The target is the fluoride-specific ion channel FluC from Bacillaceae, and the binder is an 85-residue minibinder.

Target sequence: MVEMIGTVAVGGFLGAISRYWLMQYIKTKIKSAMPIATLVINLSGSFLLGLTAGFQVNETLHLLFAVGFLGAYTTFSTLAVEAAELWKGKIRRIFYWYLFCSFGGGLLFAWLGYMAANIG

Starting binder sequence: QAAVYDAIFIIIMPYQQRDALQKASQVLKRYREARRAAEGPDEEEEAEEEAEDRGFLTMFQFLATLQLLVVIIILLERSRRLQQQ

A model of the two together, with the target as the first chain:
Amino acid sequence: MVEMIGTVAVGGFLGAISRYWLMQYIKTKIKSAMPIATLVINLSGSFLLGLTAGFQVNETLHLLFAVGFLGAYTTFSTLAVEAAELWKGKIRRIFYWYLFCSFGGGLLFAWLGYMAANIG
Amino acid sequence: QAAVYDAIFIIIMPYQQRDALQKASQVLKRYREARRAAEGPDEEEEAEEEAEDRGFLTMFQFLATLQLLVVIIILLERSRRLQQQ
């Protein structure tokens, strides 16, 4: 029990740091009305989730990556806030594109990660 | 033991969605208040704006629920495969 909680906590800590770092890095490199940083983070997280499912990793790696790291790395609240800002900013074309890429892309990348694990 | 942590994760997901919707609602409210400050009160326009914002939140909640179902399916598939090993 304690070891499993610690594993999830360590994974979550690393995931939150990774998300923060990538967000800052991408925001300094790319200036766009579309929230590219959030998109990259969530799509890459979907891919990694598919990978962990495809490899059928053991309980420790599942807790570390799928539950801890990816739970903290991916962000739904940031997605919601950025979508709301696009909605009120009247950039409706970007809003619909962002939602399509986020939800559709997430499913695609999860499937791709799953298939990639089976190729190796 | 892994099933317990998967169940906890699934139970926590709806609360994360609720938190996200509350934060999005606060953003929408801030924009409505900024418009009111800039253009002055207009009850009819404010009611329309609130209805549009509620529509956005409903649509987003629907999409989020669909995504949650996909995550649950992936976790259940992993659990099934581990039991077969």

Nothing here was measured: the structures are computed, and each effect was judged by comparing how favorably a structure prediction model rates the interfaces.

With the starting design as the baseline, the variant carrying Gln67Leu, Ile74Met and Arg81Thr is predicted to keep affinity for the target unchanged, so the starting design remains the current lead. All three positions lie on the binder's second helix. Leu67 keeps the contact Gln67 made with the target's Phe103 and adds Leu107, while Met74 reaches Ala110. Thr81 still touches Gln56 but loses arginine's hydrogen bond to Tyr114. The added nonpolar contact may simply offset the lost polar one.

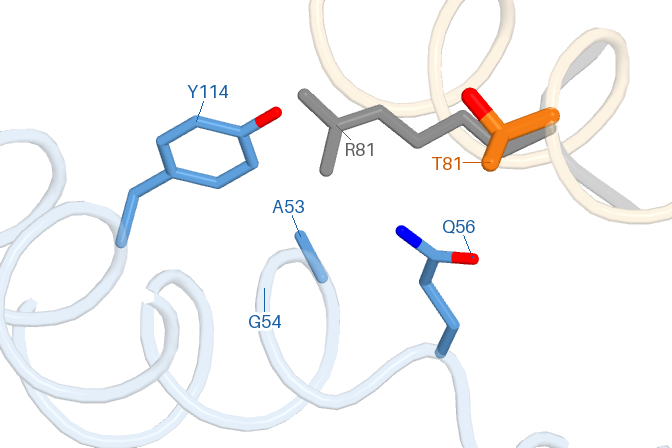
Arg81Thr, with the old side chain in gray, the new one in orange and the target's Ala53, Gly54, Gln56 and Tyr114 in blue. Dashes in these pictures mark polar contacts in a single prediction; the text follows the consensus of the predictions, so the two can differ.

The paired Tyr31Arg and Arg81Lys change seems to do nothing to predicted binding, and the current lead stands. Tyr31, on the first helix, lies against the target's Lys88. Arg31 stays beside that lysine and forms a salt bridge with Glu85. At the other site, Lys81 keeps the contact with Gln56 but not the hydrogen bond to Tyr114. One plausible reading is that Arg31 gains little overall because its positive charge sits near Lys88 as well as Glu85.

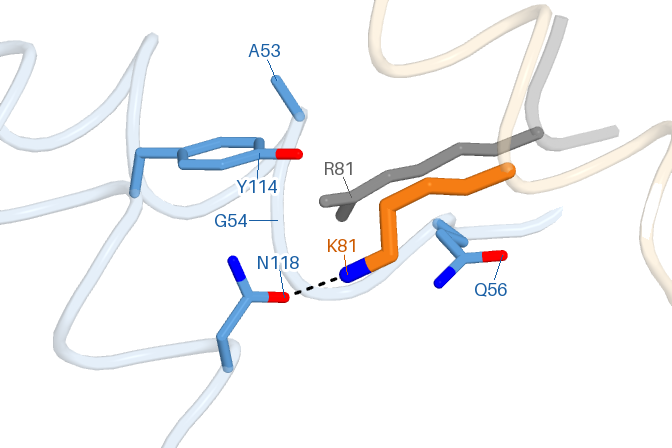
Arg81Lys near the target's Ala53, Gly54, Gln56, Tyr114 and Asn118.

With Phe56Ala and Gln67His in place, the binder plausibly binds the target better, and this variant becomes the current lead. Phe56, on the second helix, spreads over the target's Ala83, Ala84, Trp87 and Phe95; the much smaller Ala56 keeps only the last two. His67 holds on to Phe103 and adds Gly106. Nearby, the binder's Glu52 gains a salt bridge with Arg92, and Asp53 a hydrogen bond to Trp87. Removing the bulky ring may leave room for these acidic residues to engage, though the two substitutions were not separated.

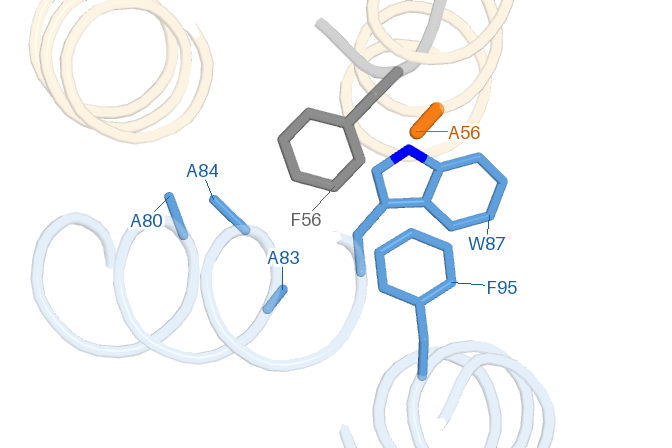
Phe56Ala beside the target's Ala80, Ala83, Ala84, Trp87 and Phe95.

Leu75Ile and Arg78Lys versus the current lead, on predicted binding: a tie, so the lead is kept. Both positions lie late in the second helix. Leu75 sits at the fringe of the interface near His62, and Ile75 makes no lasting contact. Arg78 hydrogen-bonds to His62 and to the backbone of Val57; Lys78 gives up both and rests against Ala53 instead. The result suggests that those hydrogen bonds, at the edge of the interface, contribute little on balance.

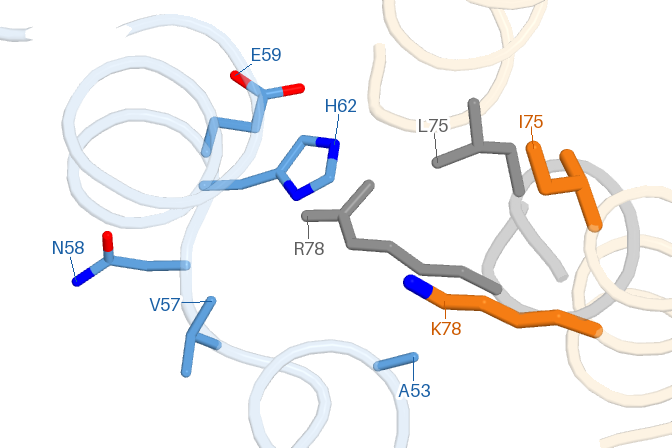
Arg78Lys and Leu75Ile near the target's Ala53, Val57, Asn58, Glu59 and His62.

The short version for Ala2Ser, Val70Gly and Ile74Met: likely better binding, and the trio is carried forward as the current lead. Ser2, at the start of the first helix, keeps the hydrogen bond that the binder's backbone makes to Glu59. On the second helix, Gly70 gives up most of valine's contact with Leu107. Met74 changes most: where Ile74 only grazed the target, methionine lies along Leu49, Gly50, Ala110, Trp111 and Tyr114. Its long, nonpolar side chain probably suits this largely nonpolar surface, perhaps helped by the space glycine leaves, but the trio was tried only together.

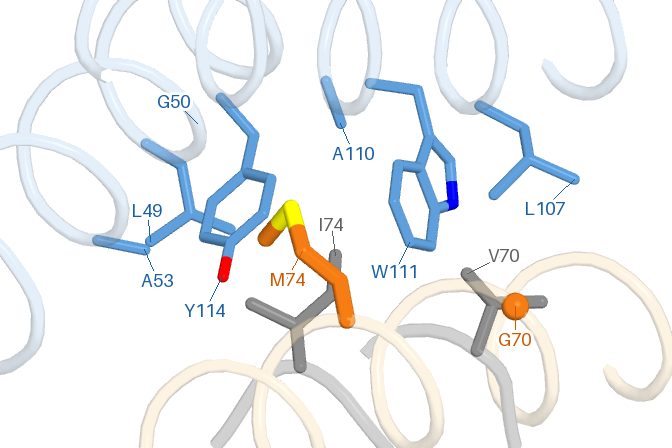
Ile74Met and Val70Gly near the target's Leu49, Gly50, Ala53, Leu107, Ala110, Trp111 and Tyr114.

With the current lead as the baseline, Arg32Glu plus Glu52Tyr is predicted to lower affinity for the target; the lead is unchanged. Residue 32, on the first helix, is only marginally in contact with Lys88 either way. Residue 52, at the start of the second helix, differs more: Glu52 forms a salt bridge with the target's Arg92, whereas Tyr52 merely skims Trp87 and Arg92. Loss of the negative charge opposite arginine is a likely contributor.

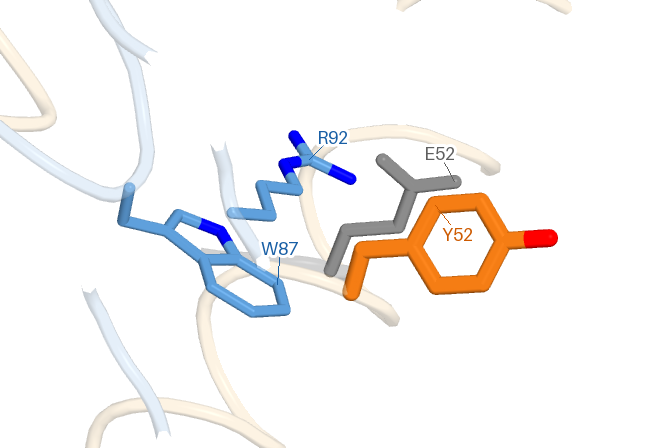
Glu52Tyr beside the target's Trp87 and Arg92.

The Val27Tyr, Leu63Ile and Gly70Gln change seems to hurt predicted binding badly, and it is not carried forward. Val27, on the first helix, fits against Val81 and Ala84; Tyr27 leaves Val81 and leans on Ala84, Glu85 and Lys88. On the second helix, Ile63 retains Phe103 but loses Leu99 and Phe100, and Gln70 lies against Leu107. Tyrosine may be too large for a site that valine fills, but any of the three could be responsible.

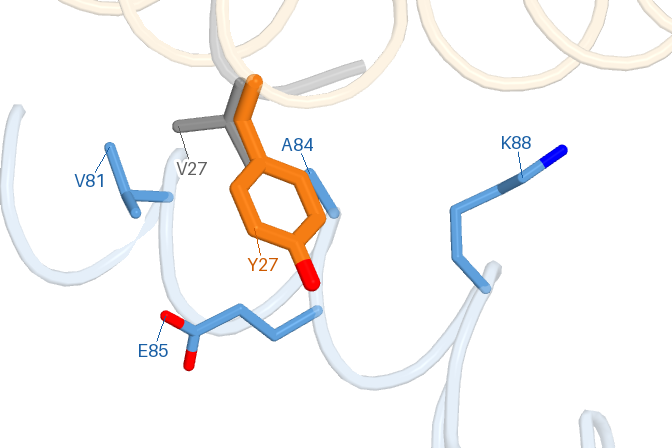
Val27Tyr near the target's Val81, Ala84, Glu85 and Lys88.

With Asp6Thr and Met74His in place, the binder plausibly binds the target worse, so the current lead holds. Asp6, on the first helix, hydrogen-bonds to the target's His62, and Thr6 makes no lasting contact. Met74 loses nearly everything on becoming histidine: of its five target neighbors, only Tyr114 is still grazed. Histidine is shorter and more polar, which probably suits this nonpolar patch poorly, although the loss at position 6 may share the blame.

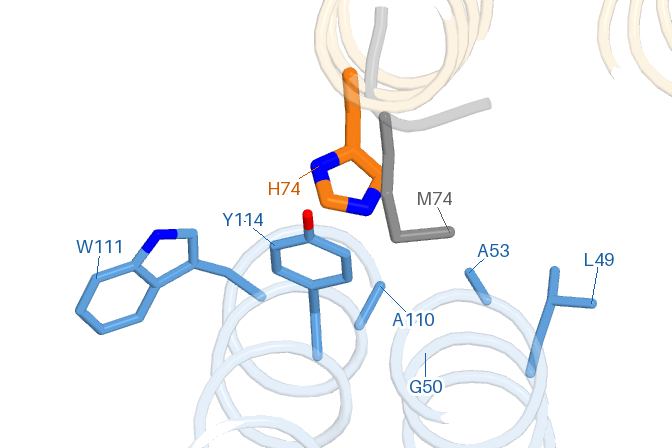
Met74His near the target's Leu49, Gly50, Ala53, Ala110, Trp111 and Tyr114.

Tyr5Leu, Ala20Trp and Phe60His versus the current lead, on predicted binding: a large advantage to the lead, which stays. In the lead, Tyr5 touches the target's Met4, Glu59 and Leu63, Ala20 lies against Phe76, and Phe60, on the second helix, sits among Leu79, Ala80, Leu99 and Phe103. For the variant, the model finds no placement reliable enough to read new contacts from. Putting a polar histidine in phenylalanine's nonpolar surroundings is one likely problem, but the data do not divide the loss among the three.

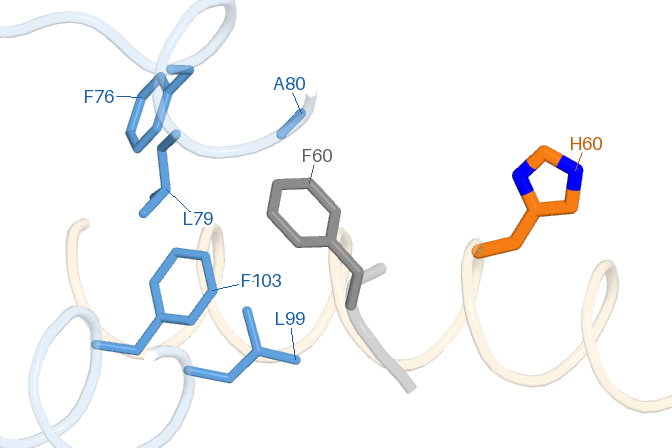
Phe60His, laid onto the earlier design's pose, near the target's Phe76, Leu79, Ala80, Leu99 and Phe103.

The short version for Ser2Ala, His67Gln and Met74Leu: likely worse binding, and the current lead remains. Ala2 keeps the hydrogen bond to Glu59, as expected of a bond made by the binder's backbone. Gln67 retains Phe103 but loses Gly106 and Leu107. Leu74 still meets Trp111 and Tyr114 but no longer Leu49, Gly50 or Ala110. Leucine is nonpolar like methionine but shorter, so reach may matter here as well as polarity.

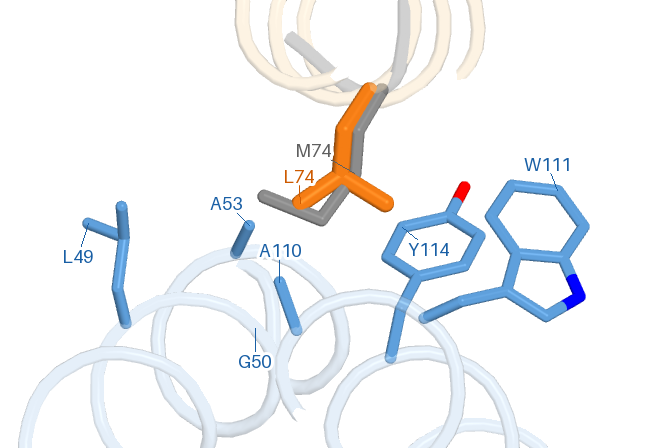
Met74Leu near the target's Leu49, Gly50, Ala53, Ala110, Trp111 and Tyr114.

With the current lead as the baseline, Phe60Trp plus His67Ile is predicted to lower affinity for the target sharply, and the lead is retained. Both residues sit on the second helix, Phe60 among Leu79, Ala80, Leu99 and Phe103, and His67 against Phe103, Gly106 and Leu107. Again the model offers no trustworthy placement, so the new contacts are unknown. Tryptophan is aromatic too, but larger, and may not fit phenylalanine's space; the part played by Ile67 cannot be separated.

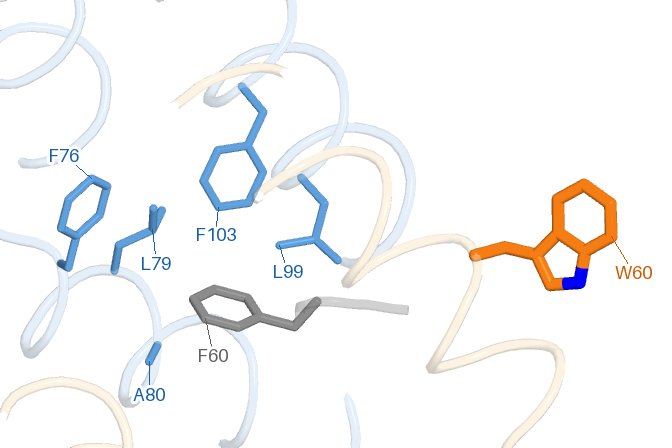
Phe60Trp, laid onto the earlier design's pose, near the target's Phe76, Leu79, Ala80, Leu99 and Phe103.

The Ile12Gln and Pro14Ile change seems to help predicted binding greatly, and the variant becomes the current lead. Both positions are on the first helix, and neither original residue has a lasting target contact. Gln12 uses its side chain to hydrogen-bond to the backbone of the target's Val67, while Ile14 still touches nothing on the target. Nearby, the binder's Gln16 gains a hydrogen bond to the backbone of Gly71. Glutamine's polar side chain can satisfy exposed backbone groups where isoleucine cannot, which may explain part of the gain; Ile14's share is unknown.

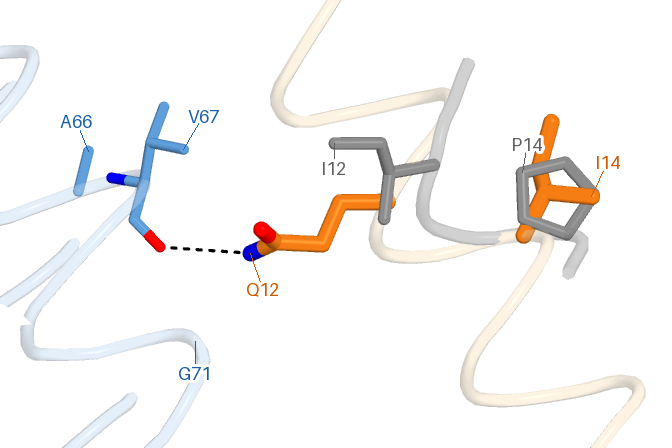
Ile12Gln and Pro14Ile near the target's Ala66, Val67 and Gly71.

With Tyr15Phe and Gln83Ala in place, the binder plausibly binds the target the same, and the lead is kept. Residue 15 is on the first helix and residue 83 near the end of the second, and neither touches the target before or after. Losing a hydroxyl at one site and a polar chain at the other therefore alters little at the interface.

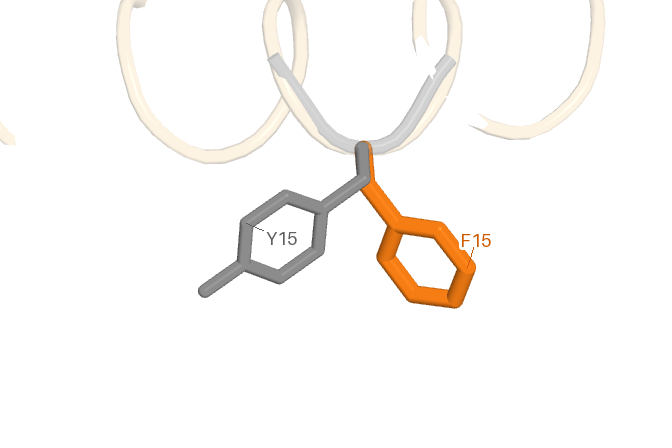
Tyr15Phe, with no target residue close enough to be drawn.

Thr58Ser and Leu66Ile versus the current lead, on predicted binding: a tie, with the lead unchanged. Both positions are on the second helix but outside the interface. Ser58 makes no target contact, and Ile66 only grazes Leu107. These are also conservative swaps, similar in size and polarity, so a small effect is unsurprising.

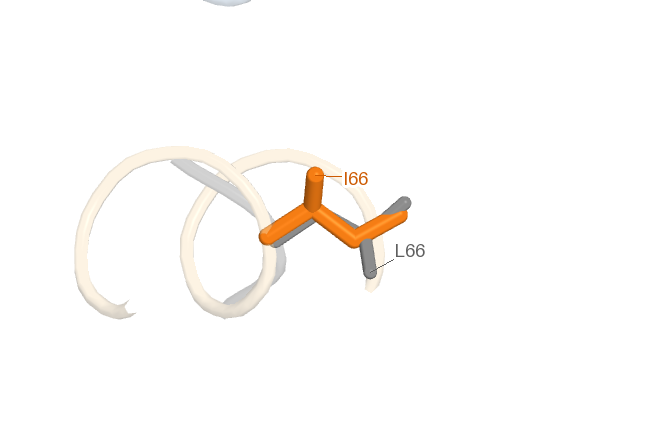
Leu66Ile, with no target residue close enough to be drawn.

The short version for Val4Leu, Phe9Leu and Ser79Gln: likely better binding, and this variant becomes the current lead. Only residue 9, on the first helix, touches the target directly. Phe9 spans Leu49, Ala66 and Val67; the smaller Leu9 keeps Val67 alone. Residues 4 and 79 have no lasting contact in either form, and several neighboring contacts disappear. The contacts therefore do not explain the gain, and it cannot be assigned to any one substitution.

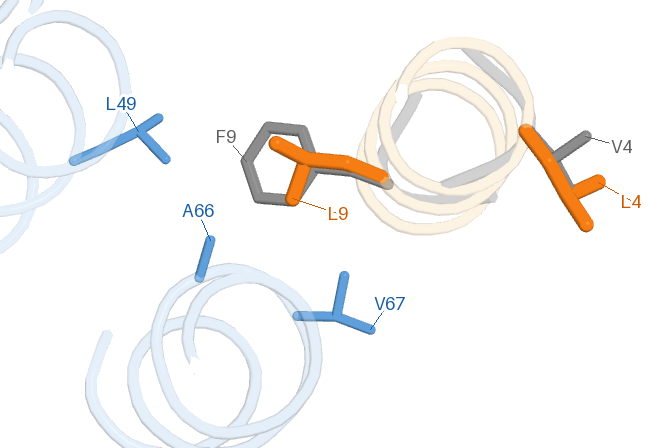
Phe9Leu and Val4Leu near the target's Leu49, Ala66 and Val67.

With the current lead as the baseline, Tyr5Phe plus Ala20Pro is predicted to lower affinity for the target by a wide margin, and the lead stands. Phe5 keeps Glu59 and Leu63 and exchanges Met4 for His62. Pro20 still lies against Phe76 and adds Ser77. So much contact survives that the contacts alone do not account for the drop. Proline is generally a poor fit within a helix, which may be part of the cost.

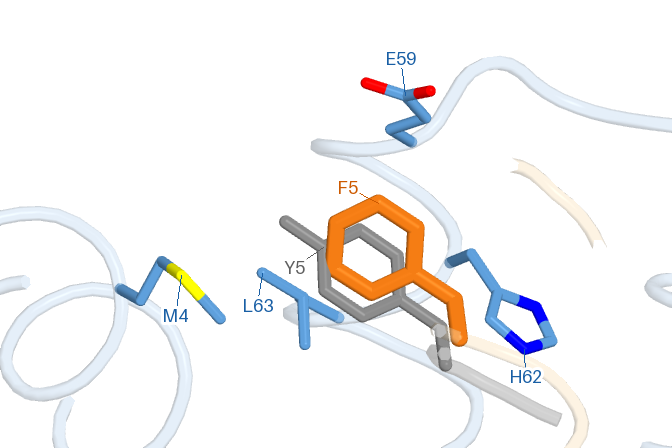
Tyr5Phe near the target's Met4, Glu59, His62 and Leu63.

The best design overall is therefore the one that gained Val4Leu, Phe9Leu and Ser79Gln on top of the earlier accepted substitutions. It is predicted to bind far better than the starting design, though whether it binds at all remains untested.

Final binder sequence: QSALYDAILIIQMIYQQRDALQKASQVLKRYREARRAAEGPDEEEEAEEEAEDRGALTMFQFLATLHLLGVIIMLLERQRRLQQQ

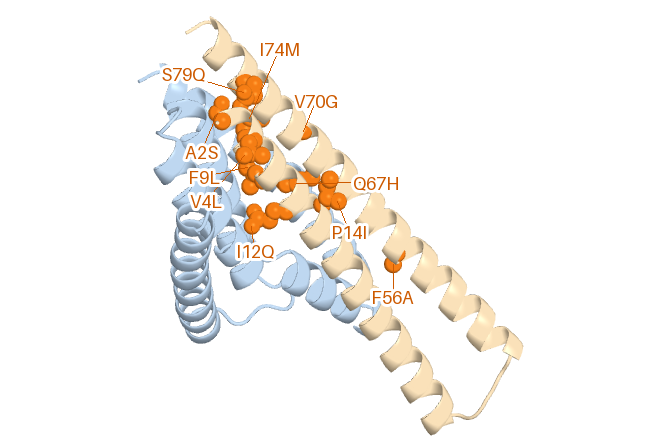
The whole final complex, with the target in pale blue, the binder in pale orange and the side chains that differ from the start as orange spheres.

Taken together, the predictions favor a binder whose second helix carries a nonpolar core. Position 60 appears to want phenylalanine: variants with histidine or tryptophan there both fare far worse, though each had other changes. Position 74 favors methionine, long and nonpolar, over histidine or leucine, again with companions present; methionine also appeared in a variant that gained nothing, so its value may depend on its neighbors. Leu63 adds contact with Leu99, Phe100 and Phe103. Small residues at 56 and 70 accompany gains, and histidine at 67 is part of the best design.

At the start of that helix, acidic side chains suit the target's positive Lys88 and Arg92: Glu49, Glu52 and Asp53 all engage them. On the first helix, Gln12 and Gln16 reach the target's backbone, Asp6 pairs with His62, and Tyr5, Ala20 and Val27 are best left alone on present evidence. Position 81 tolerates threonine or lysine, and position 78 accepts lysine.

The predictions advise against polar or oversized replacements in the nonpolar core, against giving up negative charge opposite Arg92, and against bulk or proline at position 20. Because nearly every lesson comes from substitutions made together, each is best treated as a lead to test singly.